Side-chain changes in an antibody against glycine cleavage system H protein

The target was glycine cleavage system H protein, the lipoyl-bearing carrier of the system that breaks down glycine. The site was a largely acidic surface of helices and loops, with one strand residue.

Target sequence: MTQVPDNLKYNRTHEWTRLEDDGTLTIGITDHAQSELGDLVFVETPTVGRHYDAEEACAVVESVKAASDIYAPVGGEVIEANSELQDSPELVNTDPYGEGWIMRIRPDDSDDLEQLLDPEDYQDLVADEE

Starting antibody Fv: VH: QVQLQESGPGLVKPSETLSLTCTVSGFFLSYNEAHWVRQAPGKGLEWLGVIDGDGNTNYNTPFTSRLTISVDTSKNQFSLKLSSVTAADTAVYYCAREIAFYLDHWGQGTLVTVSS VL: EIVLTQSPDFQSVTPKEKVTITCRASQSVDKRLHWYQQKPDQSPKLLIKNATELLSGIPSRFSGSGSGTDFTLTINSLEAEDAATYYCQQGYELPWTFGQGTKLEIK

Predicted structure:
Amino acid sequence: MTQVPDNLKYNRTHEWTRLEDDGTLTIGITDHAQSELGDLVFVETPTVGRHYDAEEACAVVESVKAASDIYAPVGGEVIEANSELQDSPELVNTDPYGEGWIMRIRPDDSDDLEQLLDPEDYQDLVADEE
Amino acid sequence: QVQLQESGPGLVKPSETLSLTCTVSGFFLSYNEAHWVRQAPGKGLEWLGVIDGDGNTNYNTPFTSRLTISVDTSKNQFSLKLSSVTAADTAVYYCAREIAFYLDHWGQGTLVTVSS
Amino acid sequence: EIVLTQSPDFQSVTPKEKVTITCRASQSVDKRLHWYQQKPDQSPKLLIKNATELLSGIPSRFSGSGSGTDFTLTINSLEAEDAATYYCQQGYELPWTFGQGTKLEIK
């Protein structure tokens, strides 16, 4: 039902993380998460330049049905937030792994990604929750 | 970076309550599931129970009347209380973190002896 | 409750030999079968998750196979440091259960 790309890392709270060539991370919410939330009406992106700890709430997504916090997957400094989401929050629904990205961070320690879920482990987690 | 550490009294008298705390770092209990497992001397591993970040628990059947697992997310600690202990409860007690239905990090373990 | 039965209970092994440990589940656990190594006086250490997936930092001489009810942990060329007790664990349904353990000793 939901897409789980095989080149990403995942959290139990339904964020995805892509490691970029320059060592920075791009983060968004999964296809499963956007499907459960429904059509988004608001995205509050994190503050650029602010440091967040692993699993600290740093952004919010809101739909007609619910609001959900977005958690930092690893500790790091936010270096970019997706400014398109103010006018087009539906990008998170229509392209969650592409144009629906939410933030980019510079991680404190790149080895911290080893603590995140592999795609198969995330797929198992999602299947069990249904 | 992920670490779990058990603490509590190593000696408990029969009929009293065994009480242990697990302090974690490198992850938040608010968003993770955490387990207690024990091992009697010379014996195998015995799963005791699990708690999630909302405080929901599930206990192994023999322990449902005696076991309480709780979490204090503000301290990043979770605890085990086992009431009415006997010598059969003498064991090393481990706390462990769950990732996707397996236990990827374990504490060092703490021996609890039930003796008069 | 799912019972996991390991075989053998104990094995004394010469270094460099191949060791095979089996775990049989009383009902299917799909691929949610995991292997742990416990050295004397230490906590268990996860070796293999999801039947076949070797954890980072675990020597390649370890491998796992199987699905459903029959699972195997293999050590292709035993080293002295592999002397330990090995446990399988199912994560398919609560209560989670462990096999009774397989103790390996070095001759």

The prefixes H: and L: mark the antibody's heavy and light chains, and unprefixed residues belong to the target. Numbering runs sequentially along each chain and follows no antibody scheme. All structures and effects on binding were computed rather than measured. Each design was made from, and compared with, the best so far, called the incumbent.

The first design carried L:Arg32→Lys in CDR-L1, where the arginine formed a salt bridge with Asp128. The change was predicted to leave the antibody about equally potent at binding the target. Lysine kept the positive charge but made no lasting contact, which suggested that this bridge contributed little. The starting design remained the incumbent.

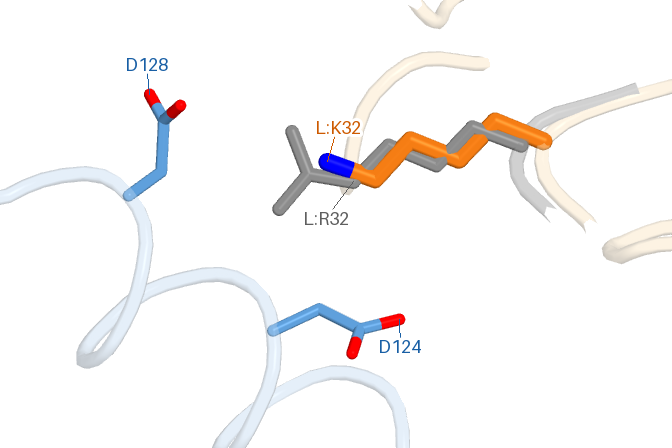
L:Arg32→Lys near Asp124 and Asp128, with the old side chain gray, the new one orange and target residues blue. In every panel, a dashed line is a polar contact in that particular model; the text counts only contacts that most of the models share.

L:Lys49→Asn replaced a framework lysine that formed salt bridges with both Asp118 and Asp121. This variant was expected to bind far more weakly than the incumbent. It could not be placed reliably on the target, so its contacts were unknown. A short, neutral amide probably could not stand in for a positive charge between two carboxylates.

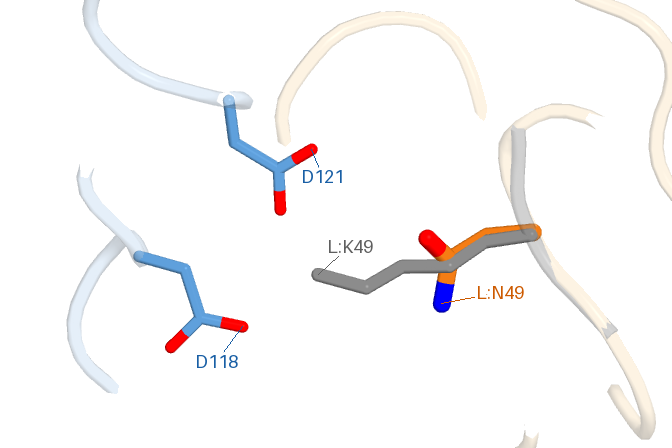
L:Lys49→Asn laid onto the incumbent's pose, with Asp118 and Asp121.

L:Lys49→Leu exchanged the same bridging lysine for a hydrophobic residue. In the prediction, this left the antibody much less able to bind, again without a dependable pose. Leucine could mimic some of lysine's hydrocarbon stem but not its charged tip, so both replacements pointed to a need for the salt bridges.

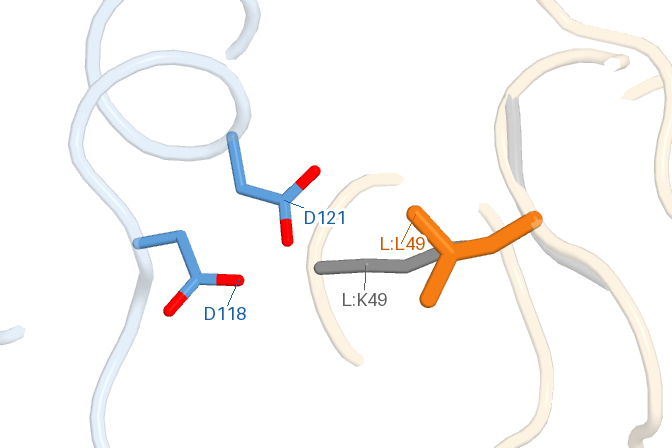
L:Lys49→Leu superimposed on the incumbent's pose, beside Asp118 and Asp121.

In CDR-H3, H:Tyr102→Leu replaced a residue that lay against Asp121 and hydrogen-bonded to it. Modelling indicated that this would render the antibody far less potent at binding. No convincing arrangement of the complex emerged. Leucine lacks both the hydroxyl and the flat ring of tyrosine, and either loss might have been responsible.

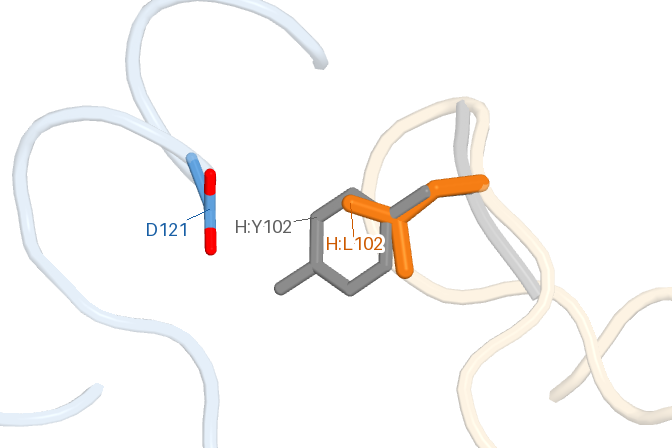
H:Tyr102→Leu laid onto the incumbent's pose, with Asp121.

The next design combined H:Phe28→Lys with L:Lys49→Arg. The CDR-H1 phenylalanine rested on Ala54 and Glu55 and made a backbone hydrogen bond to Glu55, while the lysine bridged Asp118 and Asp121. The variant was expected to bind much more weakly. Its pose was too uncertain to assign the loss to either change, although positive side chains were evidently not enough to suit an acidic surface.

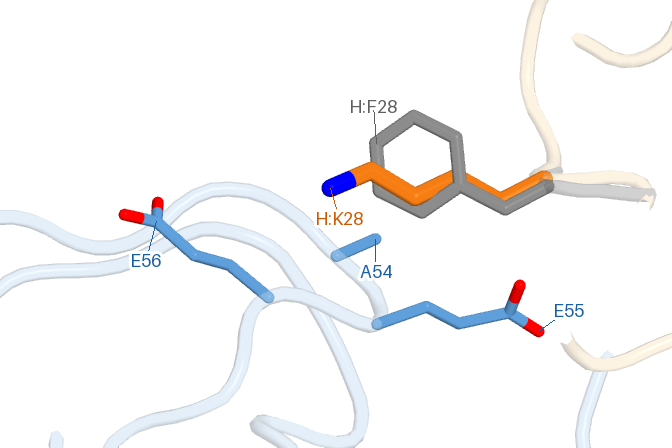
H:Phe28→Lys laid onto the incumbent's pose, with Ala54, Glu55 and Glu56.

H:Ile99→Lys altered a CDR-H3 residue that packed against Leu117. The change was predicted to leave the antibody far better able to bind, and this design became the incumbent. Lysine lay along Gln115, Leu116 and Leu117, hydrogen-bonded to the backbone of Glu114, Gln115 and Leu116, and made a backbone hydrogen bond to Arg12. H:Arg97 also gained a hydrogen bond to Gln115. The lysine's stem probably preserved the packing while its ammonium group reached a cluster of carbonyl oxygens that isoleucine could not use.

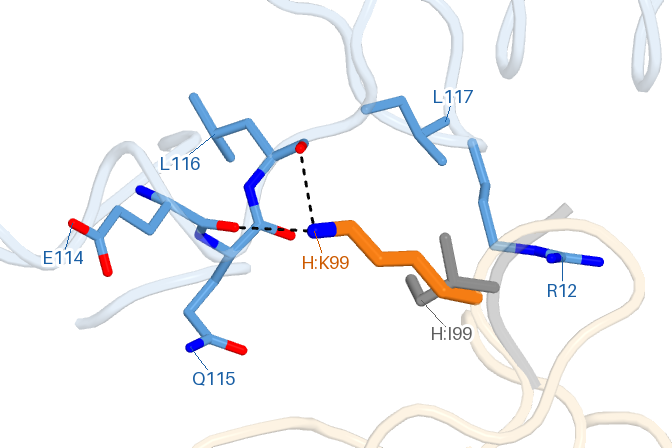
H:Ile99→Lys with Arg12, Glu114, Gln115, Leu116 and Leu117.

H:Glu98→Asp shortened the neighbouring residue, which had only grazed Arg12. By the calculation, this rendered the antibody more potent at binding, and the change was carried forward. Aspartate formed a salt bridge and a backbone hydrogen bond with Arg12. Since the charge was unchanged, the gain probably came from geometry, with one fewer methylene placing the carboxylate better.

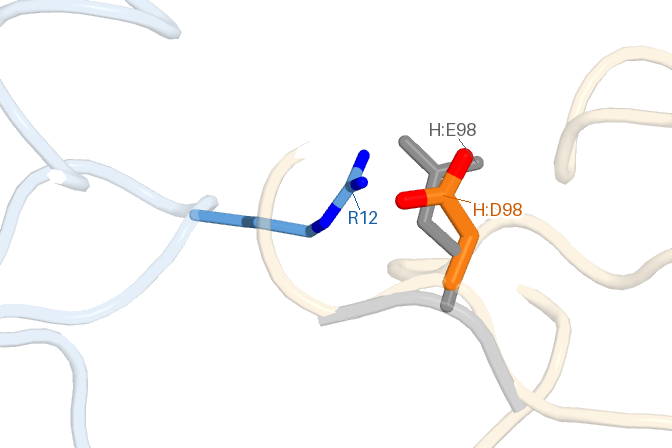
H:Glu98→Asp beside Arg12.

L:Lys49→Arg was then paired with L:Ser56→Asp. The lysine bridged Asp118 and Asp121, and the CDR-L2 serine lightly touched Glu114. This variant was expected to bind far more weakly than the incumbent. Arginine retained both salt bridges, while the new aspartate put a negative charge near Glu114. Repulsion was a plausible cause, but a poor fit of arginine could not be excluded, since both designs containing it fared badly.

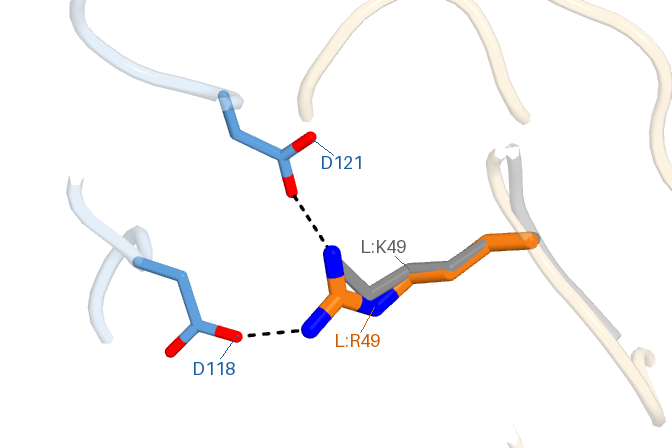
L:Lys49→Arg with Asp118 and Asp121.

Another design joined H:Tyr31→Val to L:Glu53→Ser. The tyrosine packed against Thr13, Glu55 and Tyr71, and the glutamate lay near the similarly charged Asp118. Together the changes were predicted to leave the antibody better able to bind, and both entered the incumbent. Valine kept the same packing partners, serine just brushed Glu120, and L:Arg32 regained its bridge to Asp128, which had lapsed in the preceding incumbent. Relief of repulsion was a likely explanation, although neither change was tested alone.

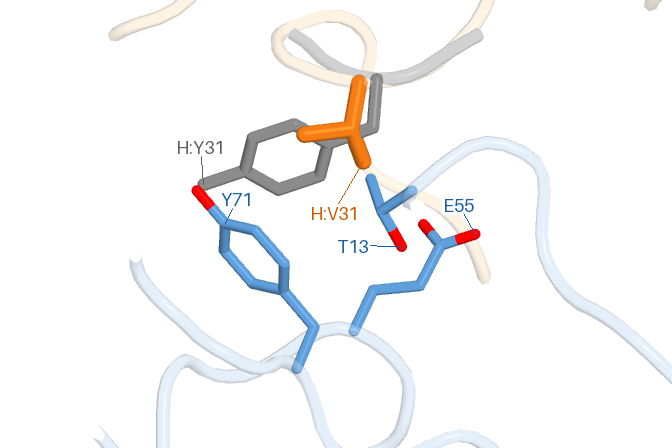
H:Tyr31→Val with Thr13, Glu55 and Tyr71.

H:Lys99→Glu reversed the charge of the residue that bonded to the backbone from Glu114 to Leu116. The model suggested that this would make the antibody less potent at binding. Glutamate kept the contacts with Arg12 and Leu117 but lost the bonds to that stretch, presumably because a carboxylate cannot donate hydrogen bonds to carbonyls. CDR-H1 also lost its hydrogen bonds to Glu55, and H:Val31 traded contact with Tyr71 for Arg12.

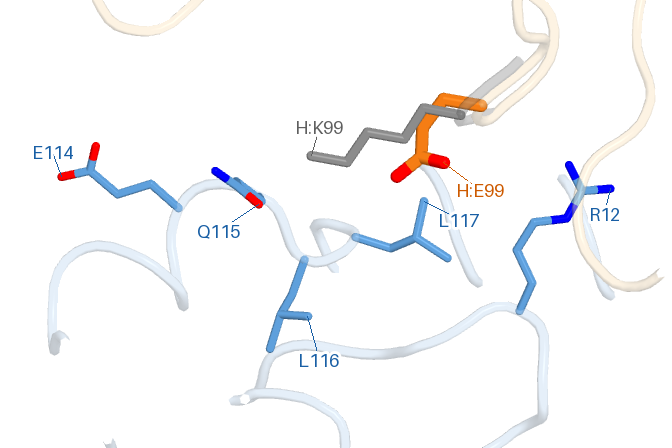
H:Lys99→Glu with Arg12 and the stretch from Glu114 to Leu117.

L:Ser56→Arg replaced a serine that by now hydrogen-bonded to Glu114. The variant was expected to bind about as tightly as the incumbent and was not retained. Arginine lay against Glu114 and formed a salt bridge with it. The cost of desolvating and ordering a long side chain may have offset the new attraction.

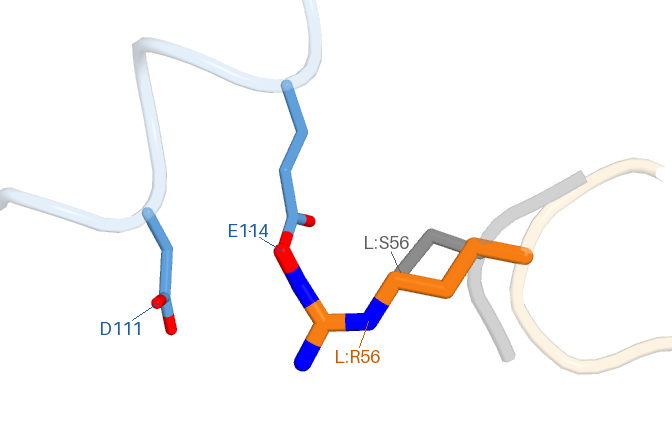
L:Ser56→Arg near Asp111 and Glu114.

L:Lys31→Pro changed a CDR-L1 residue in marginal contact with Glu120. The antibody was predicted to remain about as able to bind, and the incumbent stood. Proline skimmed Glu120 and Asp124, while L:Arg32 gained a salt bridge to Asp124. This position seemed too peripheral for its charge or flexibility to matter much.

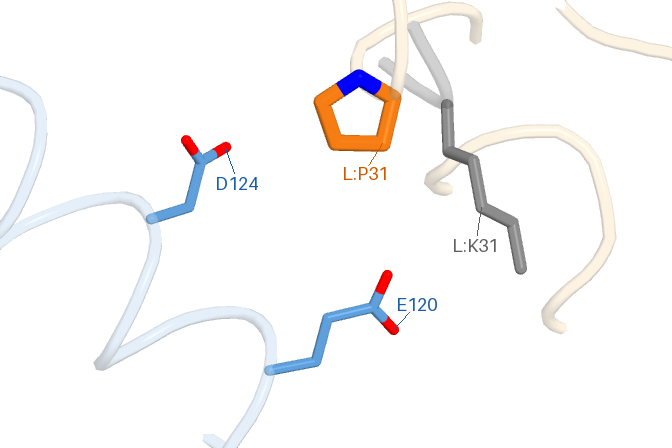
L:Lys31→Pro near Glu120 and Asp124.

L:Asn50→Trp enlarged a CDR-L2 residue that touched Glu120 and hydrogen-bonded to Asp121. As computed, the change rendered the antibody far less potent at binding. Yet tryptophan kept a hydrogen bond to Asp121 and packed against Glu120, Asp121 and Asp124, and L:Arg32 gained contacts with Asp124. Elsewhere, H:Ala100 parted from Leu125 and L:Ser56 lost its bond to Glu114. The bulky ring may have displaced neighbouring loops, though the contacts did not fully explain so large a loss.

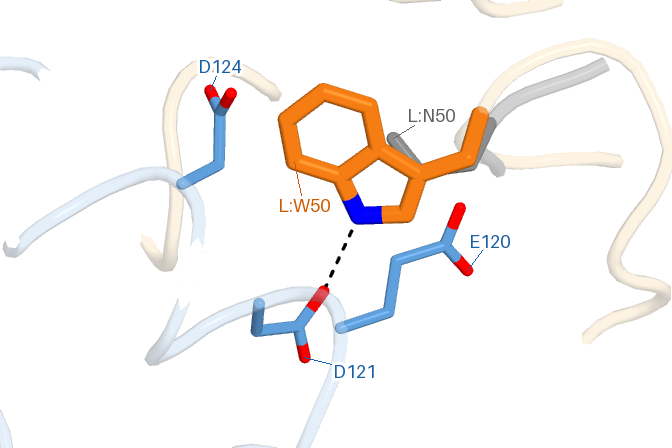
L:Asn50→Trp with Glu120, Asp121 and Asp124.

L:Arg32→Ser put a small, neutral residue in place of the arginine paired with Asp128. This variant was expected to bind roughly as tightly as the incumbent and was not adopted. Serine made no persistent contact with the target. As with lysine at this position, the salt bridge appeared dispensable.

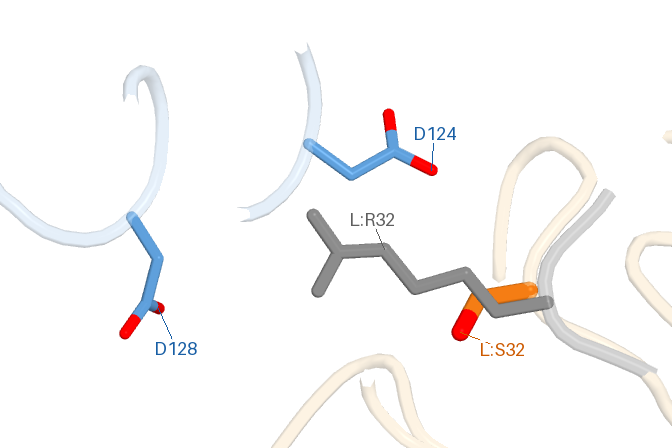
L:Arg32→Ser near Asp124 and Asp128.

H:Val31→Leu was combined with H:Lys99→Ile. The valine rested on Thr13, Glu55 and Tyr71, and the lysine engaged Arg12 and the stretch from Glu114 to Leu117. The pair was predicted to leave the antibody less able to bind. Leucine kept valine's partners, whereas isoleucine touched only Leu117, and H:Arg97 lost its bond to Gln115. Removal of the lysine was the likelier cause, given the earlier single change at that position, but leucine's effect was not isolated.

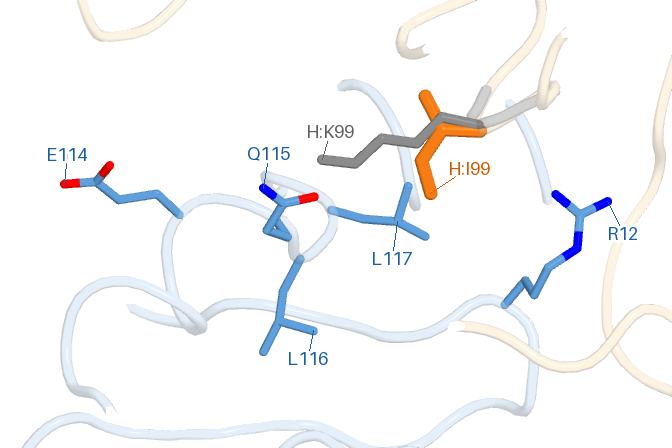
H:Lys99→Ile with Arg12 and the stretch from Glu114 to Leu117.

H:Val31→Asp introduced a charge where valine met Thr13, Glu55 and Tyr71. Modelling suggested that it would render the antibody less potent at binding. Aspartate lost that packing and sat close to Glu55, while the hydrogen bonds from H:Asn32 to Glu55 and from H:Asp98 to Arg12 disappeared. Repulsion probably unsettled a patch against which tyrosine, valine and leucine had all packed.

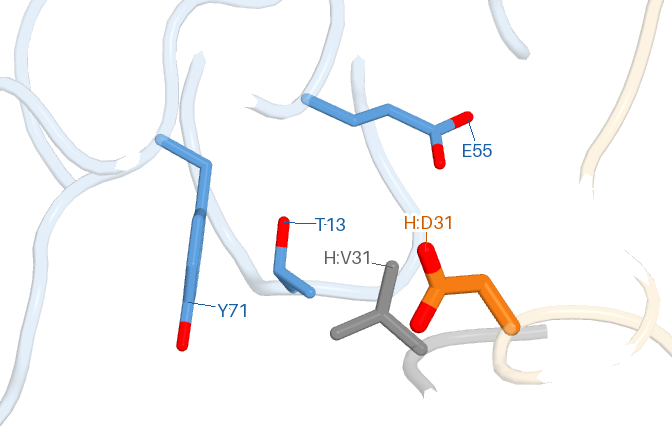
H:Val31→Asp with Thr13, Glu55 and Tyr71.

H:Phe27→Gly was made together with H:Tyr102→Glu. The phenylalanine scarcely reached Glu55, while the tyrosine packed against Asp121 and hydrogen-bonded to it. The variant was expected to bind far more weakly, and it yielded no trustworthy pose. An acid facing Asp121 was a likely liability, and the result agreed with the earlier loss of this tyrosine, although glycine might also have loosened CDR-H1.

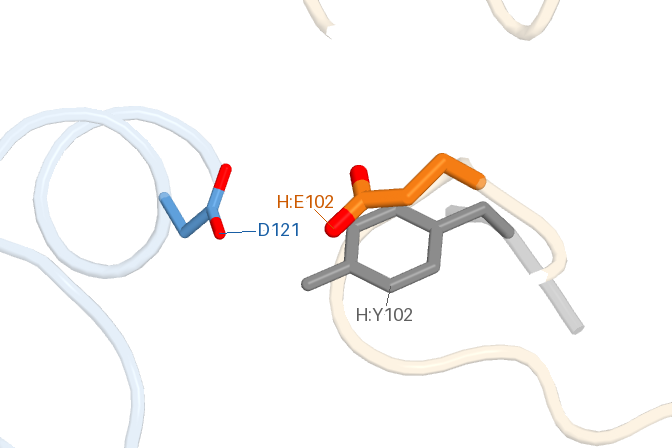
H:Tyr102→Glu laid onto the incumbent's pose, with Asp121.

The best design overall carried H:Tyr31→Val, H:Glu98→Asp, H:Ile99→Lys and L:Glu53→Ser. It was predicted to bind far better than the starting design, and its interface was modelled with confidence.

Final sequence: VH: QVQLQESGPGLVKPSETLSLTCTVSGFFLSVNEAHWVRQAPGKGLEWLGVIDGDGNTNYNTPFTSRLTISVDTSKNQFSLKLSSVTAADTAVYYCARDKAFYLDHWGQGTLVTVSS VL: EIVLTQSPDFQSVTPKEKVTITCRASQSVDKRLHWYQQKPDQSPKLLIKNATSLLSGIPSRFSGSGSGTDFTLTINSLEAEDAATYYCQQGYELPWTFGQGTKLEIK

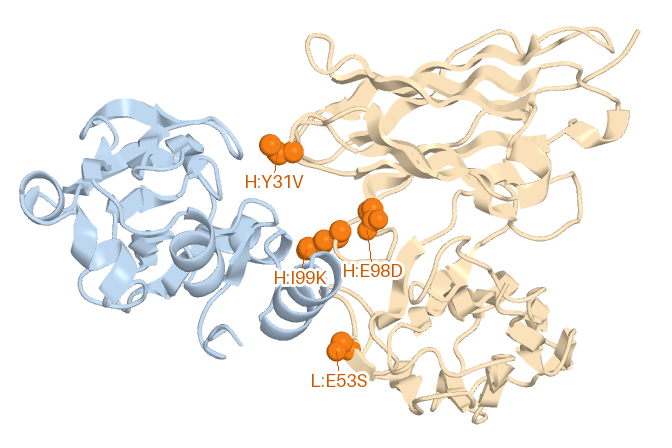
The final complex, with the target pale blue, the antibody pale orange and side chains that differ from the start as orange spheres.

Taken together, the predictions favored a binder anchored in two places. One was the target backbone from Glu114 to Leu116, where H:Lys99 supplied a long side chain tipped with a hydrogen-bond donor. The other centred on Asp121, which was met by the charge of L:Lys49, the ring and hydroxyl of H:Tyr102 and the compact amide of L:Asn50. Near Arg12, H:Asp98 was preferred to glutamate, although only its backbone hydrogen bond persisted in the final model. An uncharged packing residue at H:31 and a small neutral one at L:53 were favored as a pair. H:Glu33 paired with Arg12, and H:Phe101 covered Asp124, Leu125 and Asp128, but neither was varied.

The predictions tolerated the changes at L:31 and L:32, and arginine at L:56, without rewarding extra salt bridges there. They argued against replacing L:Lys49, H:Lys99 or H:Tyr102, against a bulky ring at L:50, and against acidic side chains facing the target's carboxylates or backbone carbonyls.